Student: The target is a tyrosine-specific protein phosphatase domain-containing protein from Alphaproteobacteria, and the binder is a nanobody.
Target sequence: MTTLWERVLKLDAVHNFRDYGGWRAADGARVATGRLFRSAHHAHATEGDVERIGRLGILTVTDLRHPEEQREEPSAWIGKLAFGVIEEPEEDQGVKGEAPHIAAFRNSDFSPQSMRAFMITHYGEMPYDPRHVAMFRRYFDALASQDGGILIHCAAGKDRTGILAALTHHVLGVHSDDALEDYLLSNEAGNIAKRLPRLRRNMEKRYNRVIAEEAMHALLTVEEAYIARCWAALGEKSGSVDAYLTDMLGVDEGKRRLIREKLLS
Starting nanobody: QVQLQESGGGLVQAGGSLRLSCAASGNISSINYMGWYRQAPGKEREFVAGIYGDVPFYADSVKGRFTISRDNAKNTVYLQMNSLKPEDTAVYYCAAFRVFKDYLYWGQGTQVTVSS

The two are predicted to dock like this:
Amino acid sequence: MTTLWERVLKLDAVHNFRDYGGWRAADGARVATGRLFRSAHHAHATEGDVERIGRLGILTVTDLRHPEEQREEPSAWIGKLAFGVIEEPEEDQGVKGEAPHIAAFRNSDFSPQSMRAFMITHYGEMPYDPRHVAMFRRYFDALASQDGGILIHCAAGKDRTGILAALTHHVLGVHSDDALEDYLLSNEAGNIAKRLPRLRRNMEKRYNRVIAEEAMHALLTVEEAYIARCWAALGEKSGSVDAYLTDMLGVDEGKRRLIREKLLS
Amino acid sequence: QVQLQESGGGLVQAGGSLRLSCAASGNISSINYMGWYRQAPGKEREFVAGIYGDVPFYADSVKGRFTISRDNAKNTVYLQMNSLKPEDTAVYYCAAFRVFKDYLYWGQGTQVTVSS
Repeated sequence: MTTLWERVLKLDAVHNFRDYGGWRAADGARVATGRLFRSAHHAHATEGDVERIGRLGILTVTDLRHPEEQREEPSAWIGKLAFGVIEEPEEDQGVKGEAPHIAAFRNSDFSPQSMRAFMITHYGEMPYDPRHVAMFRRYFDALASQDGGILIHCAAGKDRTGILAALTHHVLGVHSDDALEDYLLSNEAGNIAKRLPRLRRNMEKRYNRVIAEEAMHALLTVEEAYIARCWAALGEKSGSVDAYLTDMLGVDEGKRRLIREKLLS
Repeated sequence: QVQLQESGGGLVQAGGSLRLSCAASGNISSINYMGWYRQAPGKEREFVAGIYGDVPFYADSVKGRFTISRDNAKNTVYLQMNSLKPEDTAVYYCAAFRVFKDYLYWGQGTQVTVSS
């Protein structure tokens, strides 16, 4: 069984960077290592970080962030590494939007309870947001067609990224307890203690509010209840995870088998 | 197998209250989530409220008006609906499952009608 230390690539300024393969799957199979990477954003990656990322054999990066997030914190590897990039199409015509979580926080009291409630609501919506659907479709197409590594990320690498990693684990037949363990590893690999003071100051300034440390912890962590809300939404709206994959993402049984052939050993 | 038995629906005037109940029986250990969903005519089924362990969560449209709670001794969840509006008119469904498992159990639904 792979441990946290074996999964995490400790970069200088890119947090939550890890391999989400290596788990056991059905019938004694195992998900390949060196093929499936996830992380937080790369805006502060050092030259050393970019070099180390460049050695991993990654062909495609999926940037799950809203265009506002990408403009504010562009990835440091742009112009230095050549990846295929899956991202939300050029800022859509007519939308100068904020990322949805930024808009939601304007009316928040920033209690730990409000942060958890926001997360739960957001997890129920994310798998059906057309922007995420479009990027998730392209991600699974890339898994089915390429033989190199894929990197997925969002801002912190925990929520949008965690949903897509969990869907990938489902396709690959990873046991539910192991998939949950991988999801919760963001609480360990996310460097929350390091990140909290700066993020808190930035948010207090942006929203002109005093924000308790406990509320920041609630925002920076993941909980099983969040991914439970997501899975509830898949069942309610699509009938099953497999139906969601087929009907919303075009990941039918044939494509799921092709992905397993490429990634299980 | 889990069976879900809903009760408490009916007709109520706007501003009124109703309390829905959903009792779970059978293989209870196979679930750790229970929730309420609703479907109005011509609309998609939508989430109303859920509870995972002791953590409740709500759709924005019902926050402050609806409260979900559970009685673990009876394996029952309740939805207290206050300040009801005509827009709350729908068939309300109870659902249960275990996260990352493919099990999904639905009740038969109970009609809530809010007259103006």
What is the target, and where does the nanobody sit on it?

Tutor: Its family removes phosphate groups from tyrosine residues, and the sequence shown may be a single domain. The site is mostly helical. Its centre is greasy, with target residues such as Ala166, Ala179, Leu180, Ile227 and Trp231, while charged residues including Glu224, Arg229, Glu236 and Asp242 lie around it. Residues are numbered sequentially along each chain, not by an antibody scheme. Nothing here has been measured at the bench: the structures and the binding outcomes are all computed.

Student: Which parts of the nanobody make contact at the start?

Tutor: In the third loop, Phe100 packs against six target residues, Val99 against Ala228, and Phe97 against Ala232. In the second loop, Tyr52 hydrogen-bonds to Glu224 and Phe57 lies on Ile120 and Arg229. Tyr33, in the first loop, meets Ala232, and Tyr37, in the framework, meets Glu236.

Student: Trial 1 is Phe100Arg. Where does that variant land relative to the working design, which is still the start?

Tutor: Binder Phe100 packs against the target's Ala166, Ser176, Ala179, Leu180, Ile227 and Trp231. The Arg100 variant is predicted to land far below the working design, which stays unchanged. The model gives no trustworthy placement for the new side chain, so there are no new contacts to read. A likely reason is that a positive charge is poorly suited to such a greasy pocket.

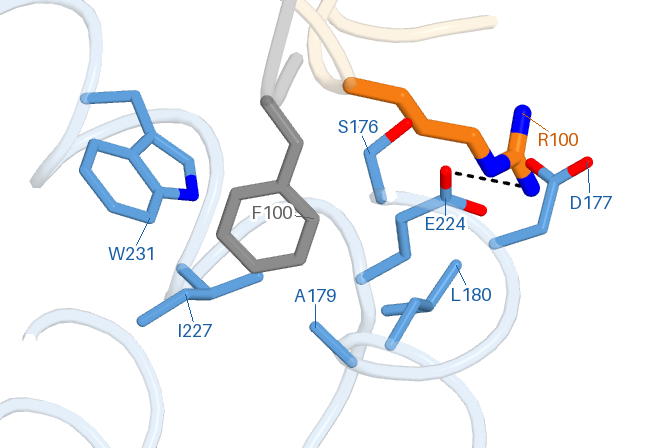
Phe100Arg, with the old side chain in gray, the new one in orange and target residues including Leu180, Ile227 and Trp231 in blue. Here and below, any dashes link polar atoms that lie close in one sampled model; only those that persist from model to model count as bonds in the text.

Student: Trial 2 is Phe100Ile, at the same spot and with the same six contacts at stake. Should it be considered a gain-of-binding variant?

Tutor: No, it is predicted to lose binding, and by a large margin, so Phe100 stays. Again the new side chain has no reliable placement. Isoleucine is greasy, so charge can't be the problem here; perhaps it is too small, and lacks the ring, to fill the space phenylalanine occupies.

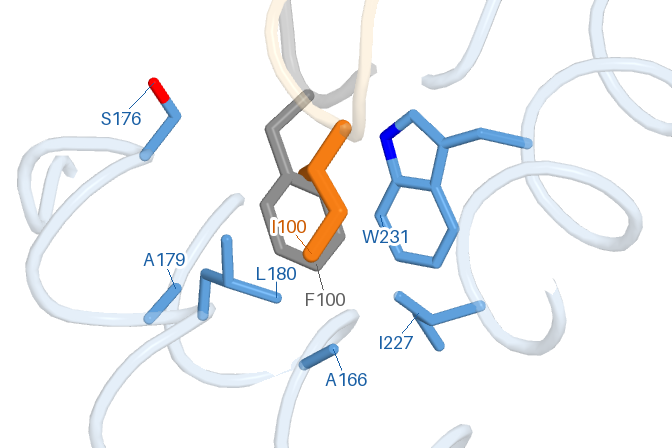
Phe100Ile, drawn with target residues Ala166, Ser176, Ala179, Leu180, Ile227 and Trp231.

Student: Trial 3 is Phe100Val. What happens to affinity for the target when it is introduced?

Tutor: Phe100 still has those six target neighbours in the working design. With valine, affinity is predicted to fall sharply, and the replacement is not kept. The pose is uncertain once more. Valine is smaller still, which fits the idea that this pocket needs bulk.

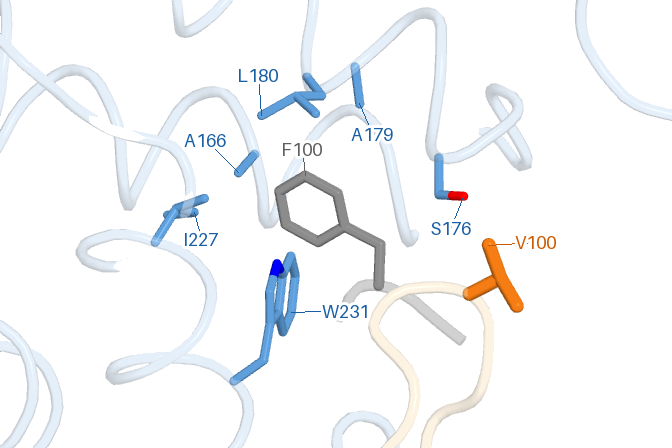
Phe100Val, drawn with target residues Ala166, Ser176, Ala179, Leu180, Ile227 and Trp231.

Student: Trial 4 is Val99Leu, next door in the third loop. Claim: this variant and the working design bind the target about equally. True or false?

Tutor: Val99 packs only against the target's Ala228. The claim is false: the variant is predicted to bind far better, and it becomes the working design. Leu99 reaches Ile227, Ala228 and Trp231, probably because it is a longer greasy side chain on a greasy surface. Other contacts appear too: binder Arg98 forms a salt bridge with target Asp177, and binder Asp102 packs on His170 and hydrogen-bonds to the backbone of Asp242.

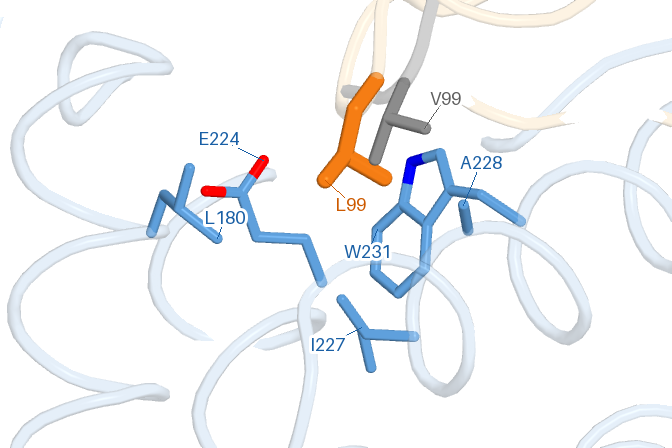
Val99Leu, drawn with target residues Leu180, Glu224, Ile227, Ala228 and Trp231.

Student: Trial 5 is Asp102Leu, on the design that now carries Leu99. Is it an upgrade or a downgrade for binding?

Tutor: Asp102 packs on the target's His170 and Asp242, and its side chain hydrogen-bonds to the backbone of Val241 and Asp242, although its negative charge sits close to that of Asp242. The replacement is predicted to be a downgrade, so Asp102 stays. Leu102 makes only slight contact with Ser240. The likely cost is the hydrogen bonding, which leucine's side chain cannot provide. Nearby, Tyr37 loses a hydrogen bond to Glu236, while the backbone of Phe47 gains one.

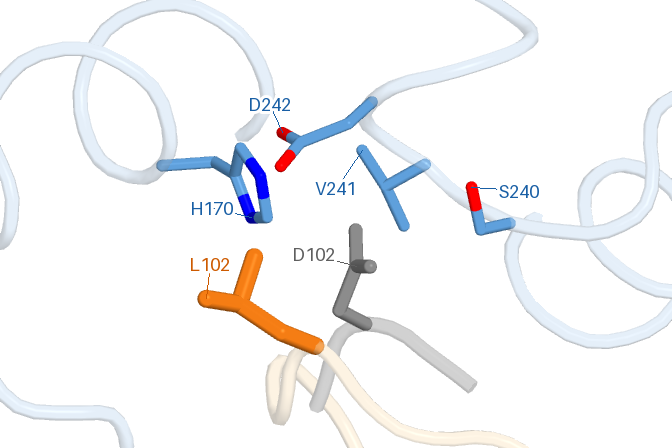
Asp102Leu, drawn with target residues His170, Ser240, Val241 and Asp242.

Student: Trial 6 is Val55Ile, in the second loop. Where does it land relative to the working design?

Tutor: Val55 packs on the target's Ala225. The isoleucine variant is predicted to land below the working design, which is unchanged. Ile55 has only faint contact with Arg116, Glu223 and Ala225, and Tyr37's hydrogen bond to Glu236 is lost. Perhaps the added bulk fits poorly against this surface.

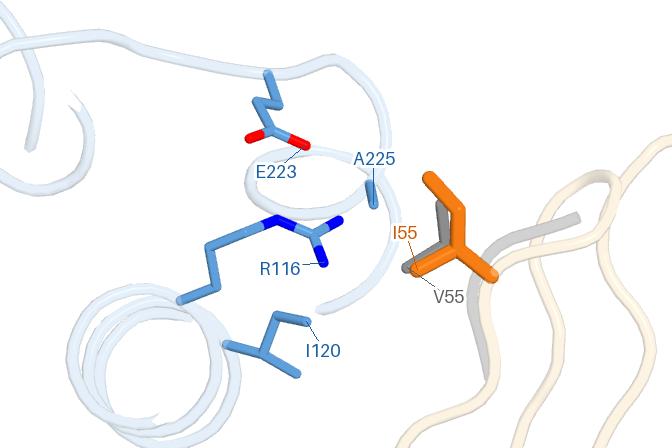
Val55Ile, drawn with target residues Arg116, Ile120, Glu223 and Ala225.

Student: Trial 7 is Phe100Met. Should this be considered a gain-of-binding variant?

Tutor: Phe100 holds the same six target contacts as before. No, methionine is predicted to lose binding, though not as heavily as the other residues tried here, and Phe100 remains. Met100 touches all six of those residues, so its own contacts don't explain the loss. Phenylalanine's rigid aromatic ring may simply suit the pocket better than a flexible chain. Elsewhere, Tyr37 loses its hydrogen bond to Glu236 and Asp102 its packing on Asp242, while Leu99 gains contact with Leu180 and the backbone of Phe47 hydrogen-bonds to Glu236.

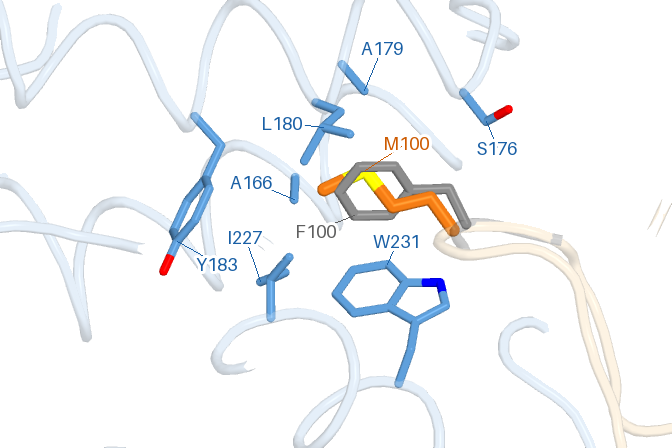
Phe100Met, drawn with target residues Ala166, Ser176, Ala179, Leu180, Tyr183, Ile227 and Trp231.

Student: Trial 8 is Phe97Leu. What happens to affinity for the target?

Tutor: Phe97 packs on the target's Trp231 and Ala232. With leucine, affinity is predicted to rise, and the working design now carries Leu97 alongside Leu99. Leu97 keeps the same two neighbours. Binder Trp106 gains packing on Glu236, but Tyr37's hydrogen bond to Glu236 and Arg98's salt bridge with Asp177 both disappear. These mixed changes don't clearly explain the gain.

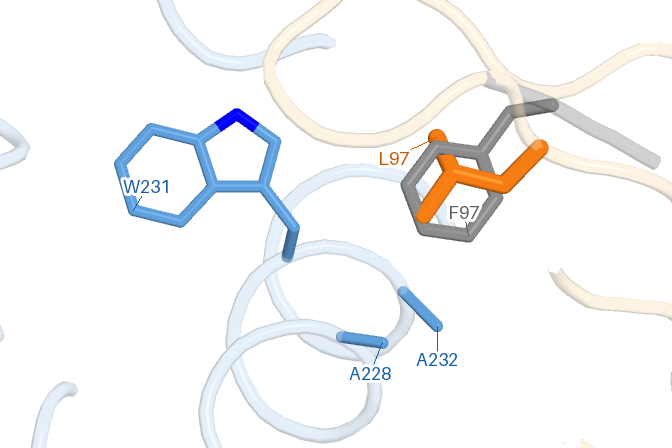
Phe97Leu, drawn with target residues Ala228, Trp231 and Ala232.

Student: Trial 9 is Phe100Val, now alongside Leu97 and Leu99. Claim: the variant and the working design bind about equally. True or false?

Tutor: Phe100 still sits against Ala166, Ser176, Ala179, Leu180, Ile227 and Trp231 of the target. False: the variant is predicted to bind far worse, and Phe100 is retained. Valine again has no dependable placement. Its small size remains the likely problem, and the two leucines don't make up for it.

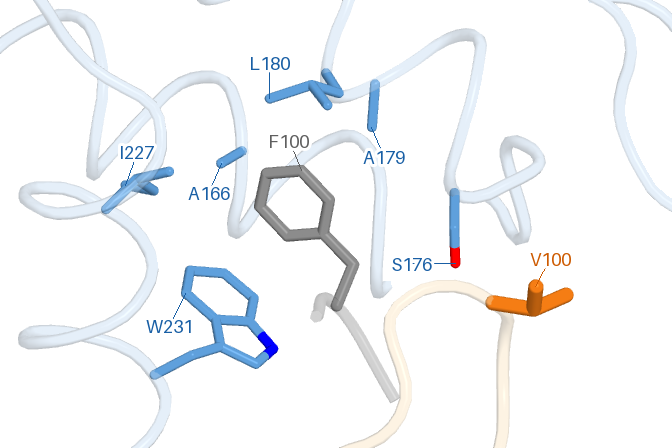
Phe100Val laid onto the earlier design's pose, with target residues Ala166, Ser176, Ala179, Leu180, Ile227 and Trp231.

Student: Trial 10 is Leu104Trp, further along the third loop. Upgrade or downgrade?

Tutor: Leu104 packs on the target's Ala232, Gly235 and Glu236. Tryptophan is predicted to be a severe downgrade, so Leu104 stays. Trp104 keeps Ala232 and Gly235 but not Glu236. Asp102 loses a backbone-to-backbone hydrogen bond with Val241 and its packing on Asp242, and Trp106 comes off Glu236. Tyr37 does regain a hydrogen bond to Glu236, and Asp102 packs on Val241. Tryptophan is probably too bulky here and disturbs its neighbours.

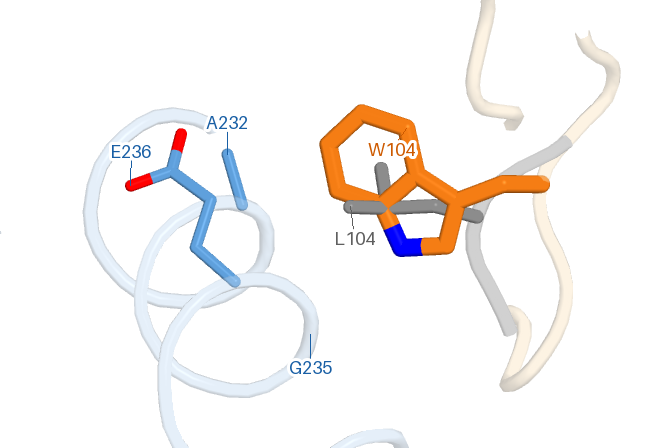
Leu104Trp, drawn with target residues Ala232, Gly235 and Glu236.

Student: Trial 11 is Phe100Arg, also on the design with both leucines. Where does it land?

Tutor: The same six target residues surround Phe100. The arginine variant is predicted to land far below the working design, which doesn't change. Its placement is unreliable, as it was on the starting design, and a charge facing a greasy pocket is still the likeliest reason.

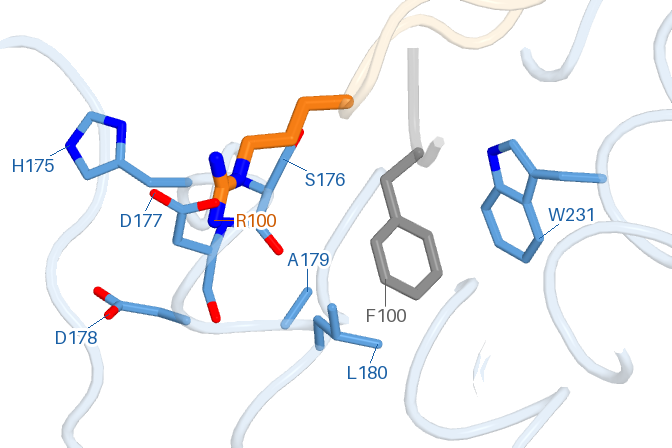
Phe100Arg laid onto the earlier design's pose, with target residues including Ser176, Asp177, Leu180 and Trp231.

Student: Trial 12 is Tyr103His. Should it be considered a gain-of-binding variant?

Tutor: Tyr103 packs on the target's Ser240, in a loop. Yes, the replacement is predicted to gain binding, and His103 joins the working design. Histidine packs on Ser240 just as tyrosine does, and no other contact changes, so the contacts leave the improvement unexplained.

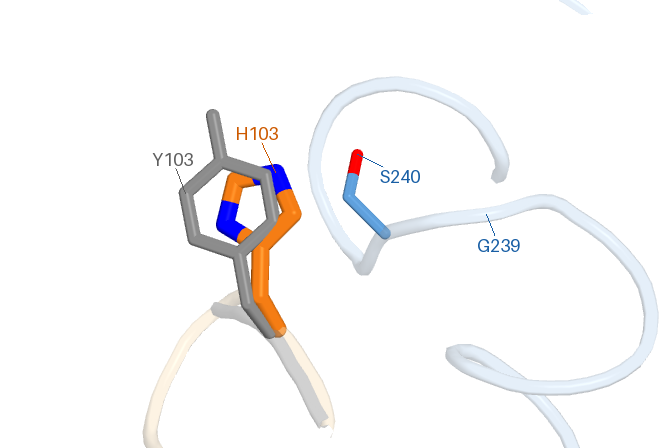
Tyr103His, drawn with target residues Gly239 and Ser240.

Student: Trial 13 is Phe57Tyr, in the second loop. What happens to affinity?

Tutor: Phe57 packs on the target's Ile120 and Arg229. With tyrosine, affinity is predicted to fall, and Phe57 is kept. Tyr57 still meets Ile120 but no longer Arg229, and binder Phe47 also loses Arg229, while Leu97 picks up Ala228. The added hydroxyl may fit poorly where the plain ring packed.

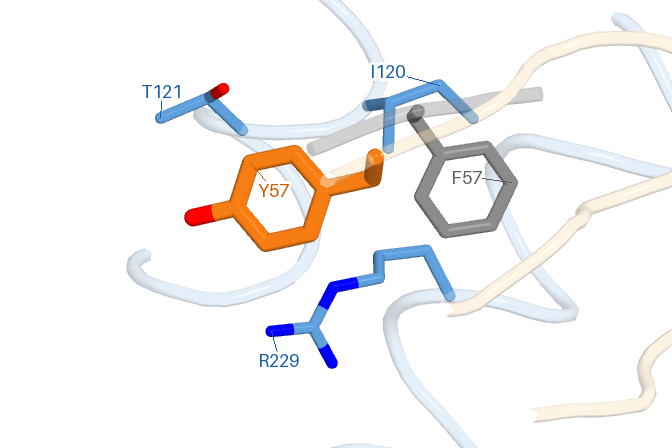
Phe57Tyr, drawn with target residues Ile120, Thr121 and Arg229.

Student: Trial 14 is Tyr33Phe, in the first loop. Claim: it binds about as well as the working design. True or false?

Tutor: Tyr33 packs on the target's Ala232. False: the variant is predicted to bind worse, so Tyr33 stays. Phe33 keeps Ala232, and Leu97 and Leu99 gain contact with Ala228 and Trp231 respectively, but Phe47 loses Arg229. The only chemical difference is the lost hydroxyl, which may matter, though no direct contact shows how.

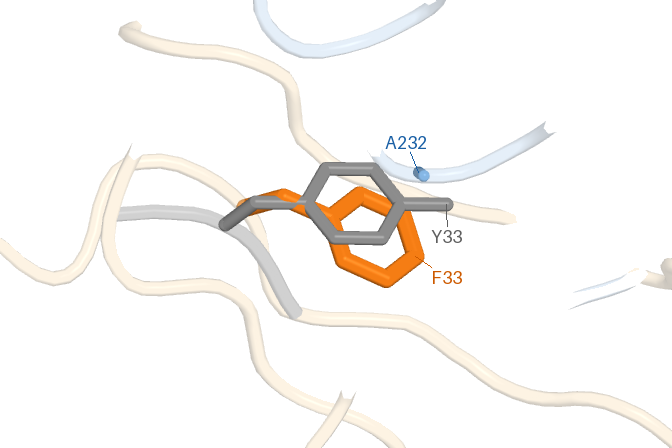
Tyr33Phe, drawn with target residue Ala232.

Student: Trial 15 is Asp102Asn. Is that an upgrade or a downgrade?

Tutor: Asp102 packs on the target's His170 and Asp242 and hydrogen-bonds to the backbone of Val241 and Asp242, with its charge near Asp242's. Neither: asparagine is predicted to be a sideways move, and the working design keeps Asp102. Asn102 preserves all those contacts and adds a hydrogen bond to Asp242. Removing the like charge might have been expected to help, but no clear benefit is predicted.

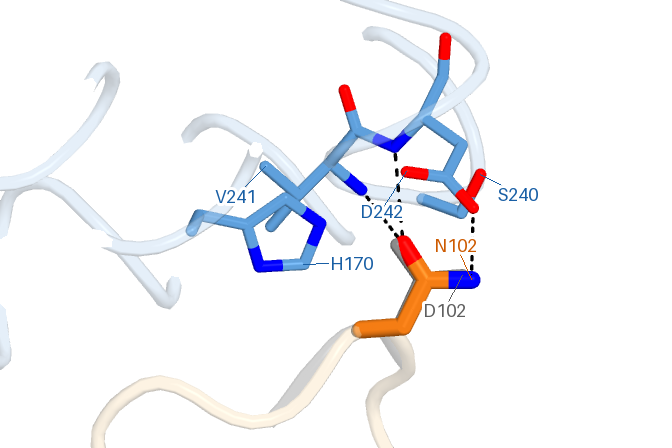
Asp102Asn, drawn with target residues His170, Ser240, Val241 and Asp242.

Student: That was the last trial. Which design comes out best?

Tutor: The one carrying Phe97Leu/Val99Leu/Tyr103His, which is predicted to bind far better than the start.
Final nanobody: QVQLQESGGGLVQAGGSLRLSCAASGNISSINYMGWYRQAPGKEREFVAGIYGDVPFYADSVKGRFTISRDNAKNTVYLQMNSLKPEDTAVYYCAALRLFKDHLYWGQGTQVTVSS

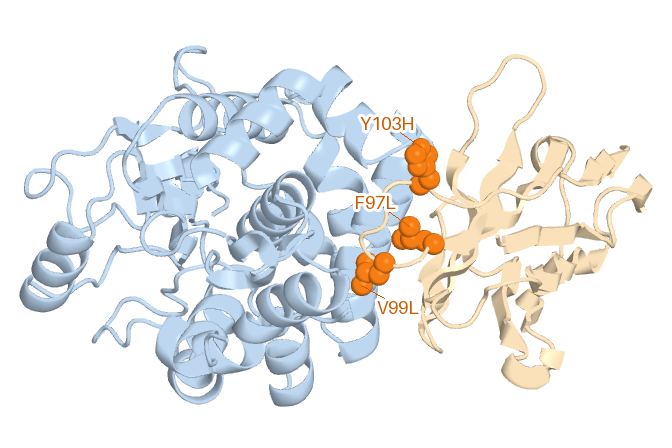
The whole final complex, with the target in pale blue, the nanobody in pale orange and the side chains that differ from the start as orange spheres.

Student: So what does this target want from a binder?

Tutor: Above all, the predictions favor phenylalanine at binder position 100, set among Ala166, Ser176, Ala179, Leu180, Ile227 and Trp231. Arginine, isoleucine and valine there all cost a great deal, and methionine loses too, even with the same contacts. Beside it, leucine is favored over valine at 99, where it spreads over the helix around Ile227 and Ala228, and over phenylalanine at 97, against Trp231 and Ala232.

Student: And around that greasy centre?

Tutor: Position 102 favors a polar side chain that can hydrogen-bond to the backbone of Val241 and Asp242. Aspartate and asparagine come out level there, while leucine loses. At 103, histidine is favored over tyrosine against Ser240, for reasons the contacts don't reveal. At 104, leucine suits the surface of Ala232, Gly235 and Glu236, and tryptophan is best avoided.

Student: What about the first two loops?

Tutor: Small changes there are predicted to hurt: keep Tyr33, Val55 and Phe57 rather than phenylalanine, isoleucine and tyrosine. Tyr52, which hydrogen-bonds to Glu224, was never varied, so its importance is only suggested by its contacts. Overall, the predictions favor a well-filled greasy centre with hydrogen bonding at its edge, and they warn against charge in the pocket or extra bulk where the fit is already close.